Q: What is the target?

A: It is an FG-GAP repeat protein from Roseibium, possibly just one domain of it. The site combines a helical stretch with two strands and the loop joining them.

Q: The binder is a 63-residue minibinder, and these are the sequences.

Target: MNFANSRILLFALTASFTPLCFAHMPAYAYSNATIYLMDQEISAACGDRGGNWDATSIFEADLNGDGRTDLILDHSGISCNGAPVLSPECGMQVCSIKTYIRRDGLLKPVGERLGSILRMISASPPTFEVMNHGGSTTTWIPGP

Starting binder: MDKVEIKLPNGKTAIAERLKDKDKAKLLYIIDKDGDHLMESKYEFDLDDPQKEVEDYIAQFAD

The two are predicted to dock like this:
């Protein structure tokens, strides 16, 4: 736990009362290559405005069974600051979903599809429910 | 435009472009042993020890 207590809490200029340290929900640390790609996608989608990711659109999982964690990024999880808020890779109902495979510690892009990931249905193998344009759903297994 | 190729371990190659300051380059991307694109970058580094500079940089983002 090092965020609010990483003493950005120096912003607390208030009068002398007992400081409260709230434990935030533990955030799972994304892999370094995941963070790099998340930032790169924000830069590409939002430019200098910046933006944020919804964690429900980021999936770290072993997609090809090699024991290494791979990555799926769903652009429906990007919210750009300012306008337009949506990624340019989003249409009216669905967005680009990007798949990456871990290679030598880095993440290689291996695929793109359209859709909106509603949830992960299974972890073994990683399996997703994806909404298509028009509202139908598909069970998607991105691995080999 | 001057491209610089820097050999890395495990058959990887860094592709960089030399900057106006001839002692510096900008990392563009990494190619794996099969020729697949691994990483895009805008990282600028000194050409005194380019292999070490690039290896140290990508280690921050490798797992």
């Amino acid at each position: 736990m090092n965020f609010a207590n990483s003493r950005i809490l120096l912003f607390a200029l208030t009068a002398s009362f007992t400081p409260l340290c709230f434990a935030h929900m533990p955030a799972y640390a994304y892999s370094n290559a995941t963070i790099y790609l998340m930032d790169q996608e924000i830069s590409a989608a939002c430019g200098d405005r910046g933006g944020n990711w919804d964690a429900t659109s980021i999936f770290e999982a072993d997609l090809n069974g090699d024991g290494r964690t791979d990555l799926i990024l769903d652009h429906s999880g990007i919210s750009c600051n300012g306008a337009p808020v949506l990624s340019p890779e989003c249409g009216m109902q669905v967005c680009s979903i990007k798949t990456y495979i871990r290679r030598d510690g880095l993440l290689k892009p291996v695929g793109e599809r359209l859709g909106s990931i509603l949830r992960m249905i299974s972890a073994s193998p990683p399996t997703f429910e994806v909404m298509n344009h028009g509202g139908s759903t598909t069970t998607w297994i991105p691995g080999p | 435009m001057d491209k610089v190729e820097i050999k890395l371990p495990n058959g990887k190659t860094a592709i960089a472009e030399r900057l106006k300051d001839k002692d510096k380059a900008k990392l563009l991307y990494i190619i794996d042993k099969d020729g697949d694109h691994l990483m895009e970058s805008k990282y600028e580094f000194d050409l005194d020890d380019p292999q070490k500079e690039v290896e140290d940089y990508i280690a921050q983002f490798a797992d």

How do they meet?

A: All the structures and binding effects here are computed, so however believable, they remain unmeasured predictions. The target offers Asn32, Ala33, Tyr36 and Gln40 on its helical side, next to Ser31, and a run from Arg102 to Pro109. The binder lays Leu38, Met39 and Glu40 of its fourth strand, along with Phe61 of its helix, against the target's Tyr36 and Leu106 and their neighbours. Binder aspartates pair with the target's Arg102, Arg103 and Lys108. Each design is compared with the baseline, the best so far.

Q: The binder's Tyr29, on the third strand, has no steady contact with the target. What does Tyr29→Lys do?

A: It is superior by the score and becomes the baseline. Lys29 makes no steady contact either, but the binder's Asp32 gains a salt bridge to the target's Lys108, and its His37 now rests on the target's Pro109. The benefit is presumably indirect.

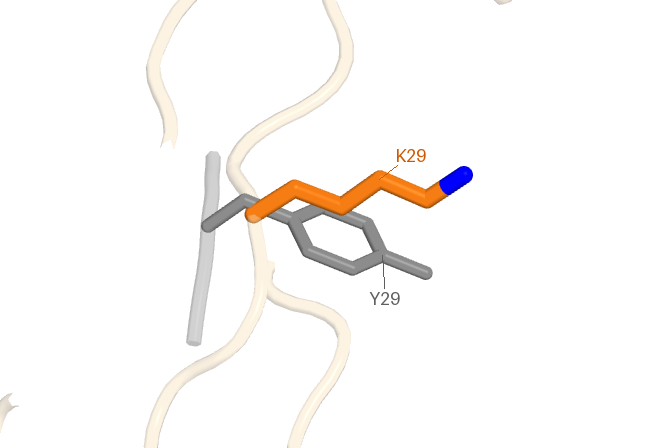
Tyr29→Lys has no target residue near enough to draw; in the close-ups, old side chains are gray, new ones orange and target residues blue. In every panel, a dashed line is a polar contact in that particular model; the description keeps to bonds found in a majority of the models.

Q: Leu38 sits against the target's Leu106 and Lys108. What about Leu38→Phe?

A: That design is far inferior by the score, and no reliable pose emerges. A rigid ring may fit poorly where leucine nestles between those side chains.

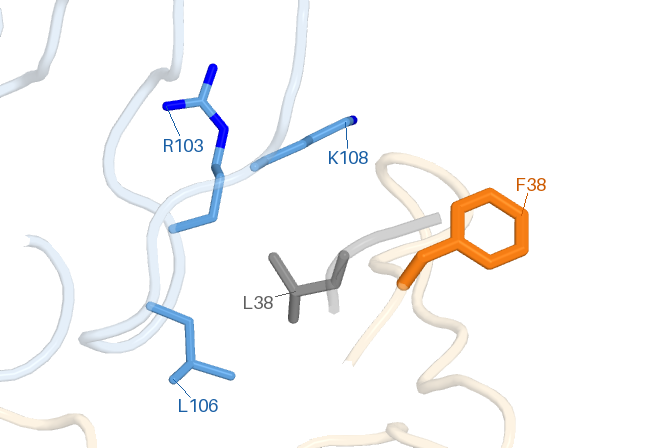
Leu38→Phe is overlaid on the earlier pose, with the target's Arg103, Leu106 and Lys108.

Q: Phe61 leans on the target's Tyr36 and shares a backbone hydrogen bond with its Ala33. How does Phe61→Ile fare?

A: By the score it is much inferior, with the binder's placement left uncertain. Isoleucine is still hydrophobic, but probably cannot replace a broad ring against the tyrosine.

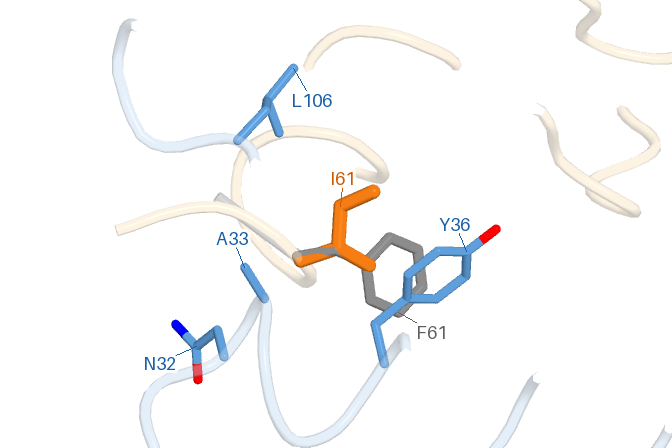
Phe61→Ile is shown with the target's Asn32, Ala33, Tyr36 and Leu106.

Q: Ile58, in the same helix, only grazes the target's Leu106. And Ile58→Trp?

A: The swap is inferior by the score. Tryptophan merely brushes the target's Asp104 and Leu106, so it seems to add bulk without useful packing.

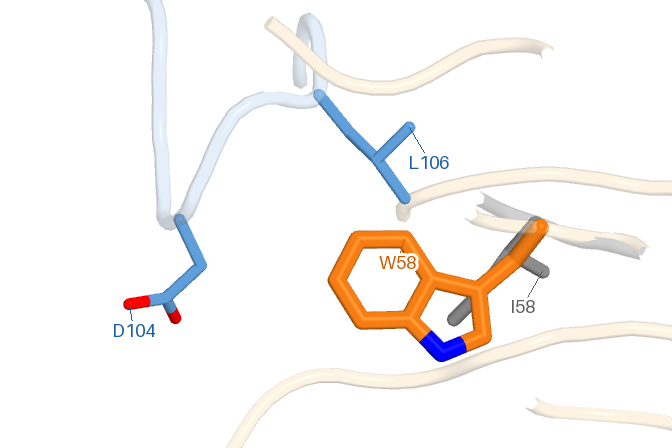
Ile58→Trp appears beside the target's Asp104 and Leu106.

Q: Glu40 hydrogen-bonds through its backbone to the target's Tyr36 and Gln40, and also lies against that glutamine. What follows from Glu40→Ile?

A: A design far inferior by the score, with no dependable docking. Although the bonds come from the backbone, the side chain seems to matter, perhaps because a long polar one suits the neighbouring glutamine.

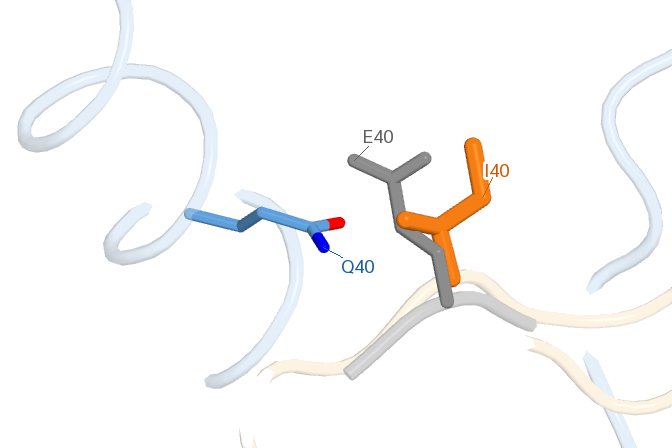
Glu40→Ile is drawn with the target's Gln40.

Q: Suppose Leu38→Val comes with Tyr57→Phe. The leucine contacts the target's Leu106 and Lys108, while the helix's Tyr57 skims its Tyr36.

A: Together they are greatly inferior by the score, and the pose is unresolved. Valine may be too short, or the tyrosine's hydroxyl may be missed; the two effects cannot be separated.

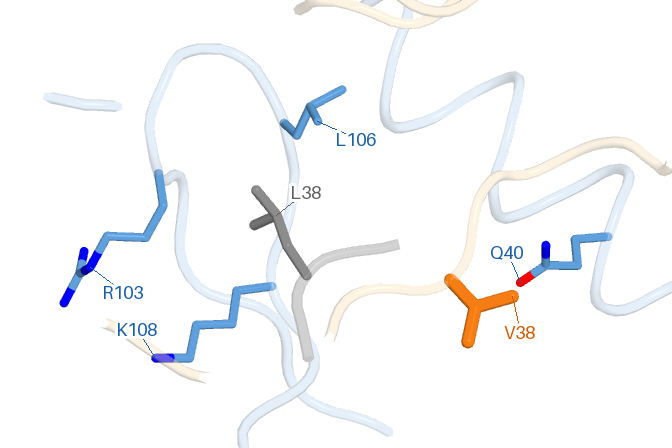
Leu38→Val is overlaid on the earlier pose, near the target's Gln40, Arg103, Leu106 and Lys108.

Q: Back at Phe61, which meets the target's Ala33 and Tyr36, what does Phe61→Leu give?

A: It scores as far inferior and yields no trustworthy complex. Leucine suits helices better than isoleucine does, so the missing ring looks like the shared problem.

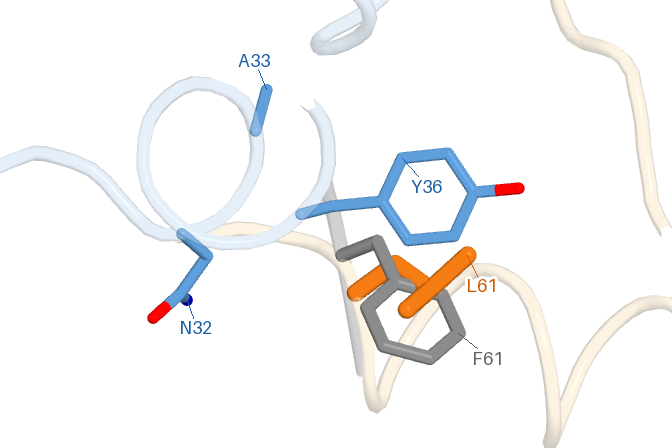
Phe61→Leu is placed on the earlier pose, with the target's Asn32, Ala33 and Tyr36.

Q: And Phe61→Met, against those same target residues?

A: That is also inferior by a wide margin on the score, without a settled pose. Even a flexible hydrophobic chain apparently cannot stand in for the flat aromatic face.

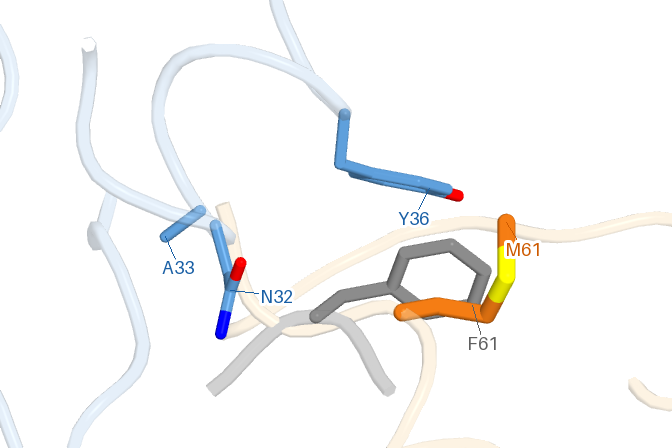
Phe61→Met is placed on the earlier pose, beside the target's Asn32, Ala33 and Tyr36.

Q: Take Ser41→Asp with Asp63→Glu. Ser41, on the fourth strand, hardly reaches the target's Tyr36. The terminal Asp63 hydrogen-bonds to the target's Ser31, Asn32, Ala33 and Gly105 and forms a salt bridge with its Arg102.

A: The score puts this pair as far inferior, and the binder finds no convincing position. A longer terminal side chain could upset that network, or a new charge at 41 could be unwelcome.

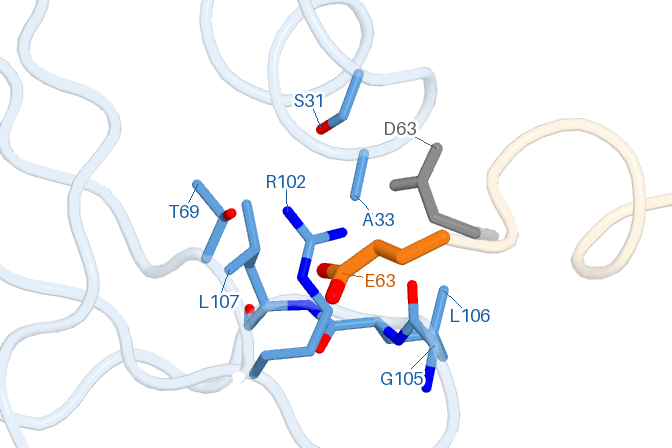
Asp63→Glu is overlaid on the earlier pose, among target residues including Ser31, Ala33, Arg102 and Gly105.

Q: What happens with Ile58→Phe, where isoleucine lightly touches the target's Leu106?

A: It is much inferior by the score, with no reliable arrangement. Both rings tried here may disturb how the helix packs, though the contacts do not explain why the smaller costs more.

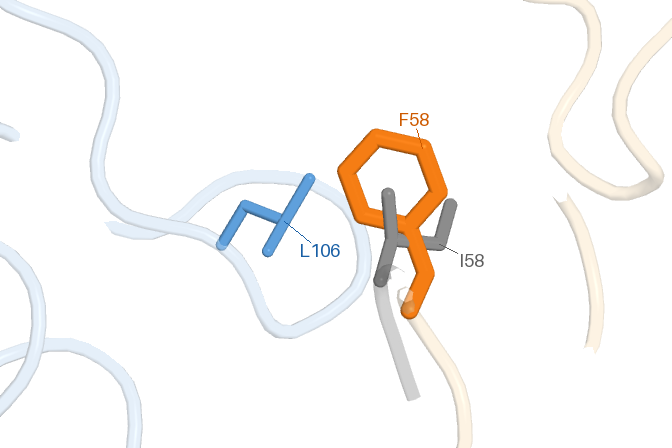
Ile58→Phe is set on the earlier pose, next to the target's Leu106.

Q: The binder's Asp32, in a loop, pairs with the target's Lys108, and Glu40 bonds to its Tyr36 and Gln40. What of Asp32→Gln plus Glu40→Lys?

A: The combination is far inferior by the score, and its docking is uncertain. Losing two acids and adding a base plausibly suits this arginine- and lysine-bearing site poorly, but neither swap can be blamed alone.

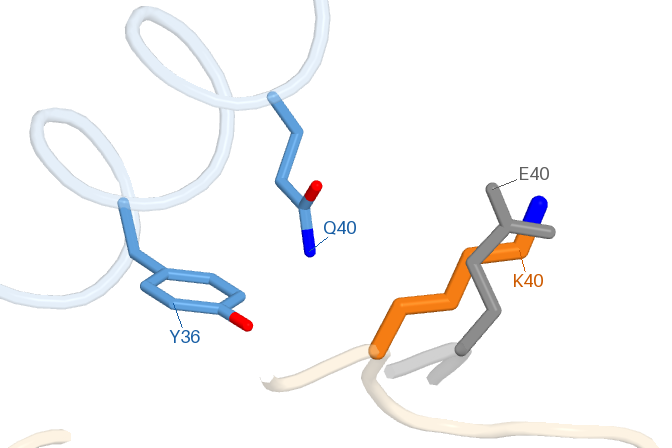
Glu40→Lys is shown with the target's Tyr36 and Gln40.

Q: Consider Asp32→Glu with Ser41→Ala, changing the partner of the target's Lys108 and the serine that brushes its Tyr36.

A: By the score, this is greatly inferior, and no clear pose forms. Charge is preserved, so the acid's reach or the serine's hydroxyl may matter.

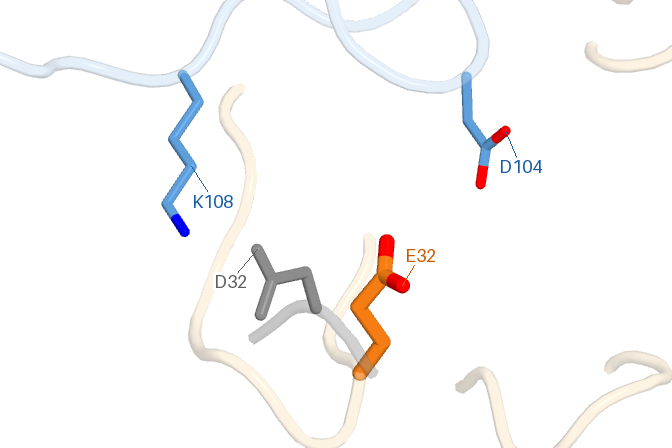
Asp32→Glu appears with the target's Asp104 and Lys108.

Q: The binder's His37, in the loop before the fourth strand, rests on the target's Pro109. How does His37→Leu do?

A: It is far superior by the score and is carried forward as the baseline. Leu37 keeps the proline contact, while the binder's Ala62 loses a backbone hydrogen bond to the target's Asn32. Proline's ring is nonpolar, so leucine probably makes a better partner than polar histidine.

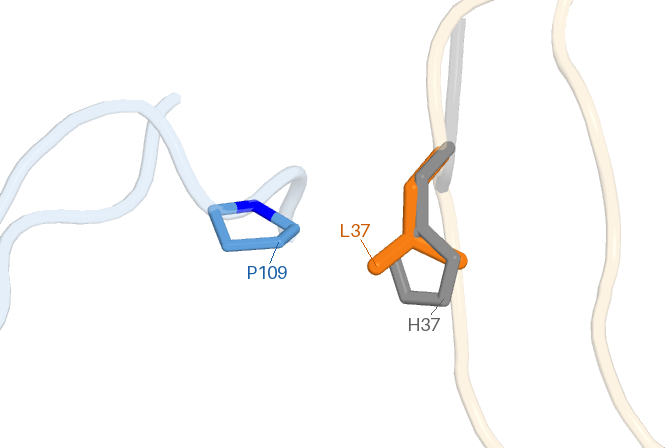
His37→Leu is drawn against the target's Pro109.

Q: What does Glu40→Asp do, given that glutamate's backbone bonds to the target's Tyr36 and Gln40?

A: The result is far inferior by the score. Asp40 keeps only the bond to Gln40. Elsewhere the binder picks up packing on the target's Asp104 and Asn32, but loses some on its Lys108, Gly105 and Ser31. Charge alone is apparently insufficient, and glutamate's length may help seat the strand.

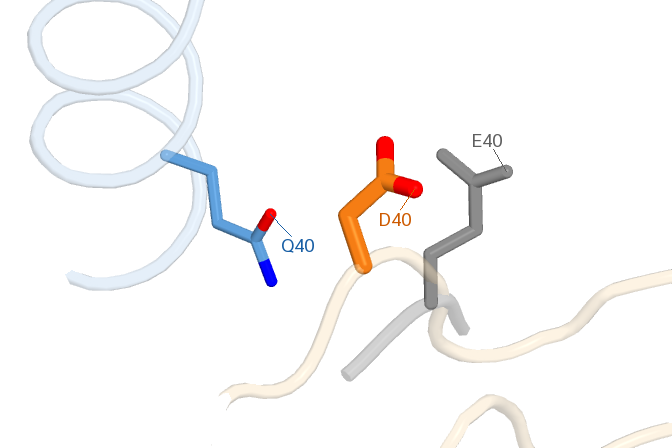
Glu40→Asp is shown beside the target's Gln40.

Q: Tyr57 makes only glancing contact with the target's Tyr36. What about Tyr57→Val alone?

A: It comes out much inferior by the score, lacking a credible pose. So faint a contact hardly explains that; the tyrosine may instead support the binder's own fold.

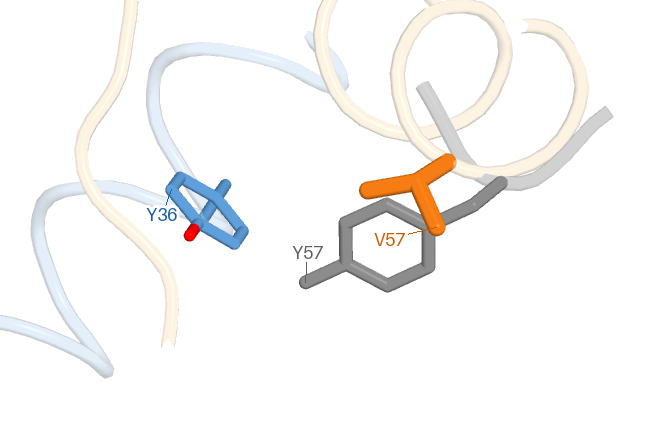
Tyr57→Val is overlaid on the earlier pose, near the target's Tyr36.

Q: Ser41 lies at the fringe of the target's Tyr36 and Gln40. How does Ser41→Tyr turn out?

A: Far inferior, by the score. Tyr41 does pack against the target's Tyr36, and a few contacts appear elsewhere. However, the binder's Lys12 loses its salt bridge to the target's Asp104, its Asp36 stops packing on Lys108, and its Leu37 leaves Pro109. The new ring seems to shift the binder at the expense of existing contacts.

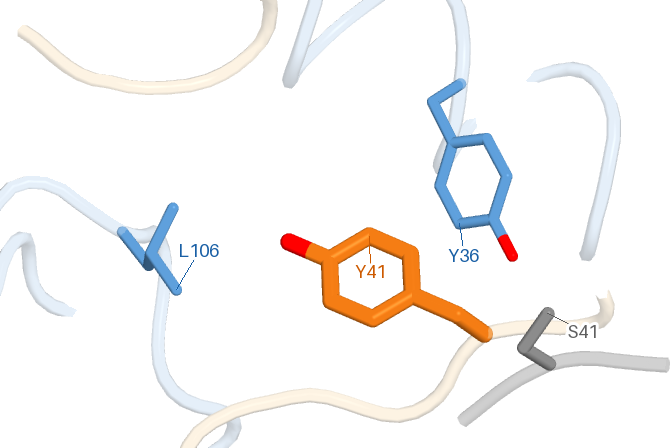
Ser41→Tyr appears with the target's Tyr36 and Leu106.

Q: Now pair Val4→Ile with Asp63→Thr. Val4, on the first strand, has no steady target contact, while Asp63 holds its network with the target's Ser31, Asn32, Ala33, Arg102 and Gly105.

A: This design is superior by the score, and both swaps enter the baseline. Ile4 stays off the interface, and Thr63 has just a hydrogen bond to the target's Asn32. The binder's Phe61 loses its backbone bond to Ala33, and Ala62 its packing on Gly105 and Leu106. In return, the binder's Lys12 packs on the target's Asp104, Ile30 reaches Leu106, and Gln60 bonds through its backbone to Asn32. The helix end may settle more comfortably, or Ile4 may firm up the fold; neither swap is tested alone.

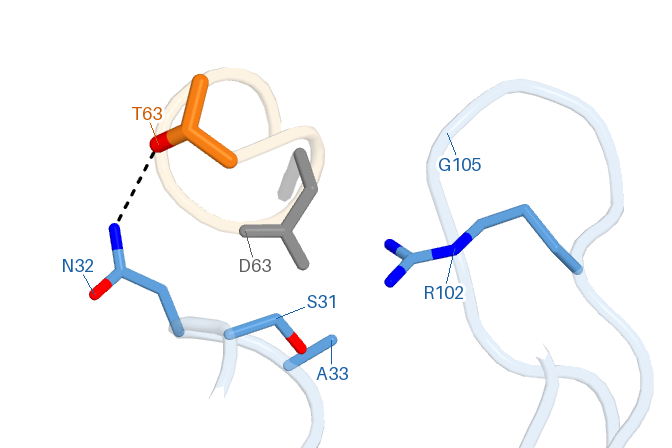
Asp63→Thr is shown with the target's Ser31, Asn32, Ala33, Arg102 and Gly105.

Q: Ala62, at the helix end, now just skirts the target's Arg102 and Gly105. What does Ala62→Asp bring?

A: The score rates it far inferior. Asp62 forms no salt bridge with the arginine and only grazes the target's Asn32. An unpaired charge probably suits this spot less well than a small, helix-favoring alanine.

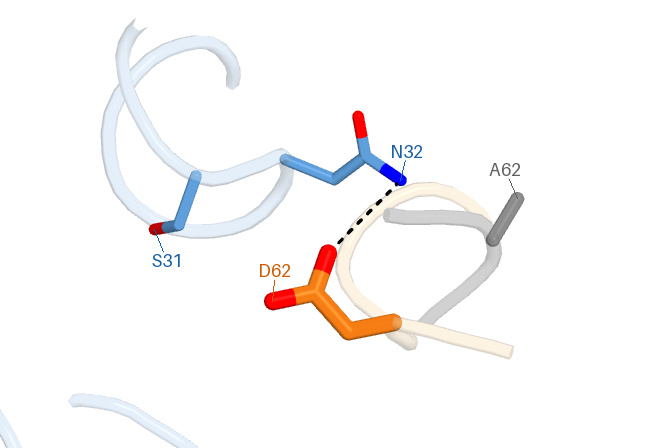
Ala62→Asp is shown with the old binder laid onto the new pose, near the target's Ser31 and Asn32.

Q: The binder's Asn10, in a loop, lies against the target's Asp104, and Met39 against its Tyr36 and Leu106. What about Asn10→Gln with Met39→Gln?

A: That pair is inferior by the score. Both glutamines keep those contacts, and the binder's Ile58 now packs on the target's Leu106. A polar amide between two hydrophobic side chains is a plausible cost at 39, though the swap at 10 may contribute.

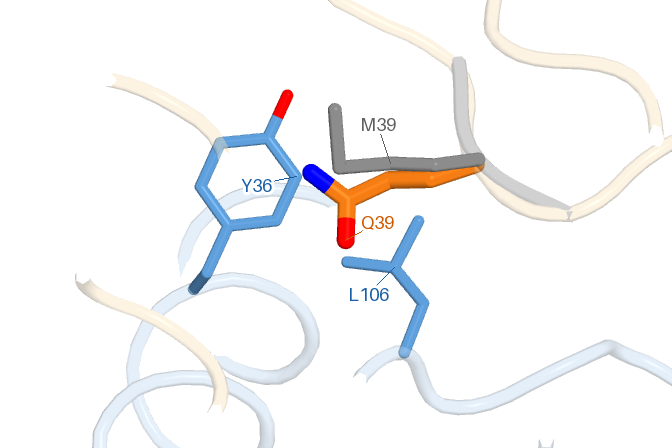
Met39→Gln is drawn with the target's Tyr36 and Leu106.

Q: Which design is best overall?

A: The one carrying Val4→Ile, Tyr29→Lys, His37→Leu and Asp63→Thr. It is far superior to the start by the score, and its interface is predicted with confidence.

Its sequence is: MDKIEIKLPNGKTAIAERLKDKDKAKLLKIIDKDGDLLMESKYEFDLDDPQKEVEDYIAQFAT

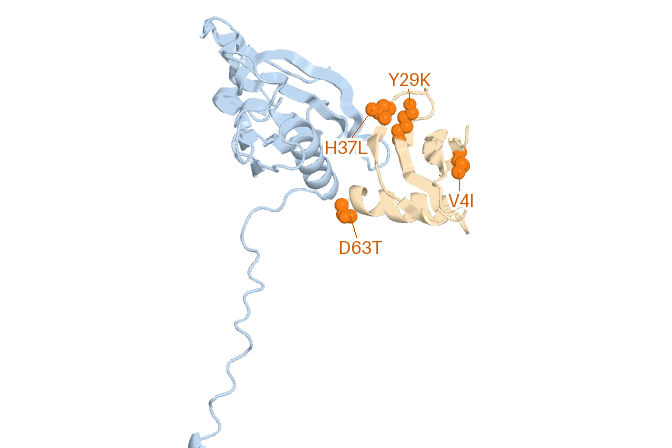
The whole final complex has the target in pale blue and the binder in pale orange, with side chains that differ from the start as orange spheres.

Q: So what does this target want from a binder?

A: The predictions favor a closely fitted hydrophobic centre. That means an aromatic Phe61 against the target's Asn32, Ala33, Tyr36 and Leu106, with Leu38 against Leu106 and Lys108, and probably a nonpolar Met39 against Tyr36 and Leu106. The binder's Ile30 adds to the cover on Leu106, and leucine at 37 on the target's Pro109 is the clearest single gain.

Around that centre, they favor glutamate at binder position 40, its backbone bonded to the target's Tyr36 and Gln40. The best design also retains Asp32 and Asp36 facing the target's Lys108, while its Gln60 and Thr63 bond to the target's Asn32. The original terminal salt bridge appears dispensable.

They argue against aliphatic replacements at binder position 61, rings at 38, 41 or 58, valine at 57 and aspartate at 62. Even the charge-preserving shortening of Glu40 is costly, and an added contact is no benefit in these models if it displaces the ones that already fit.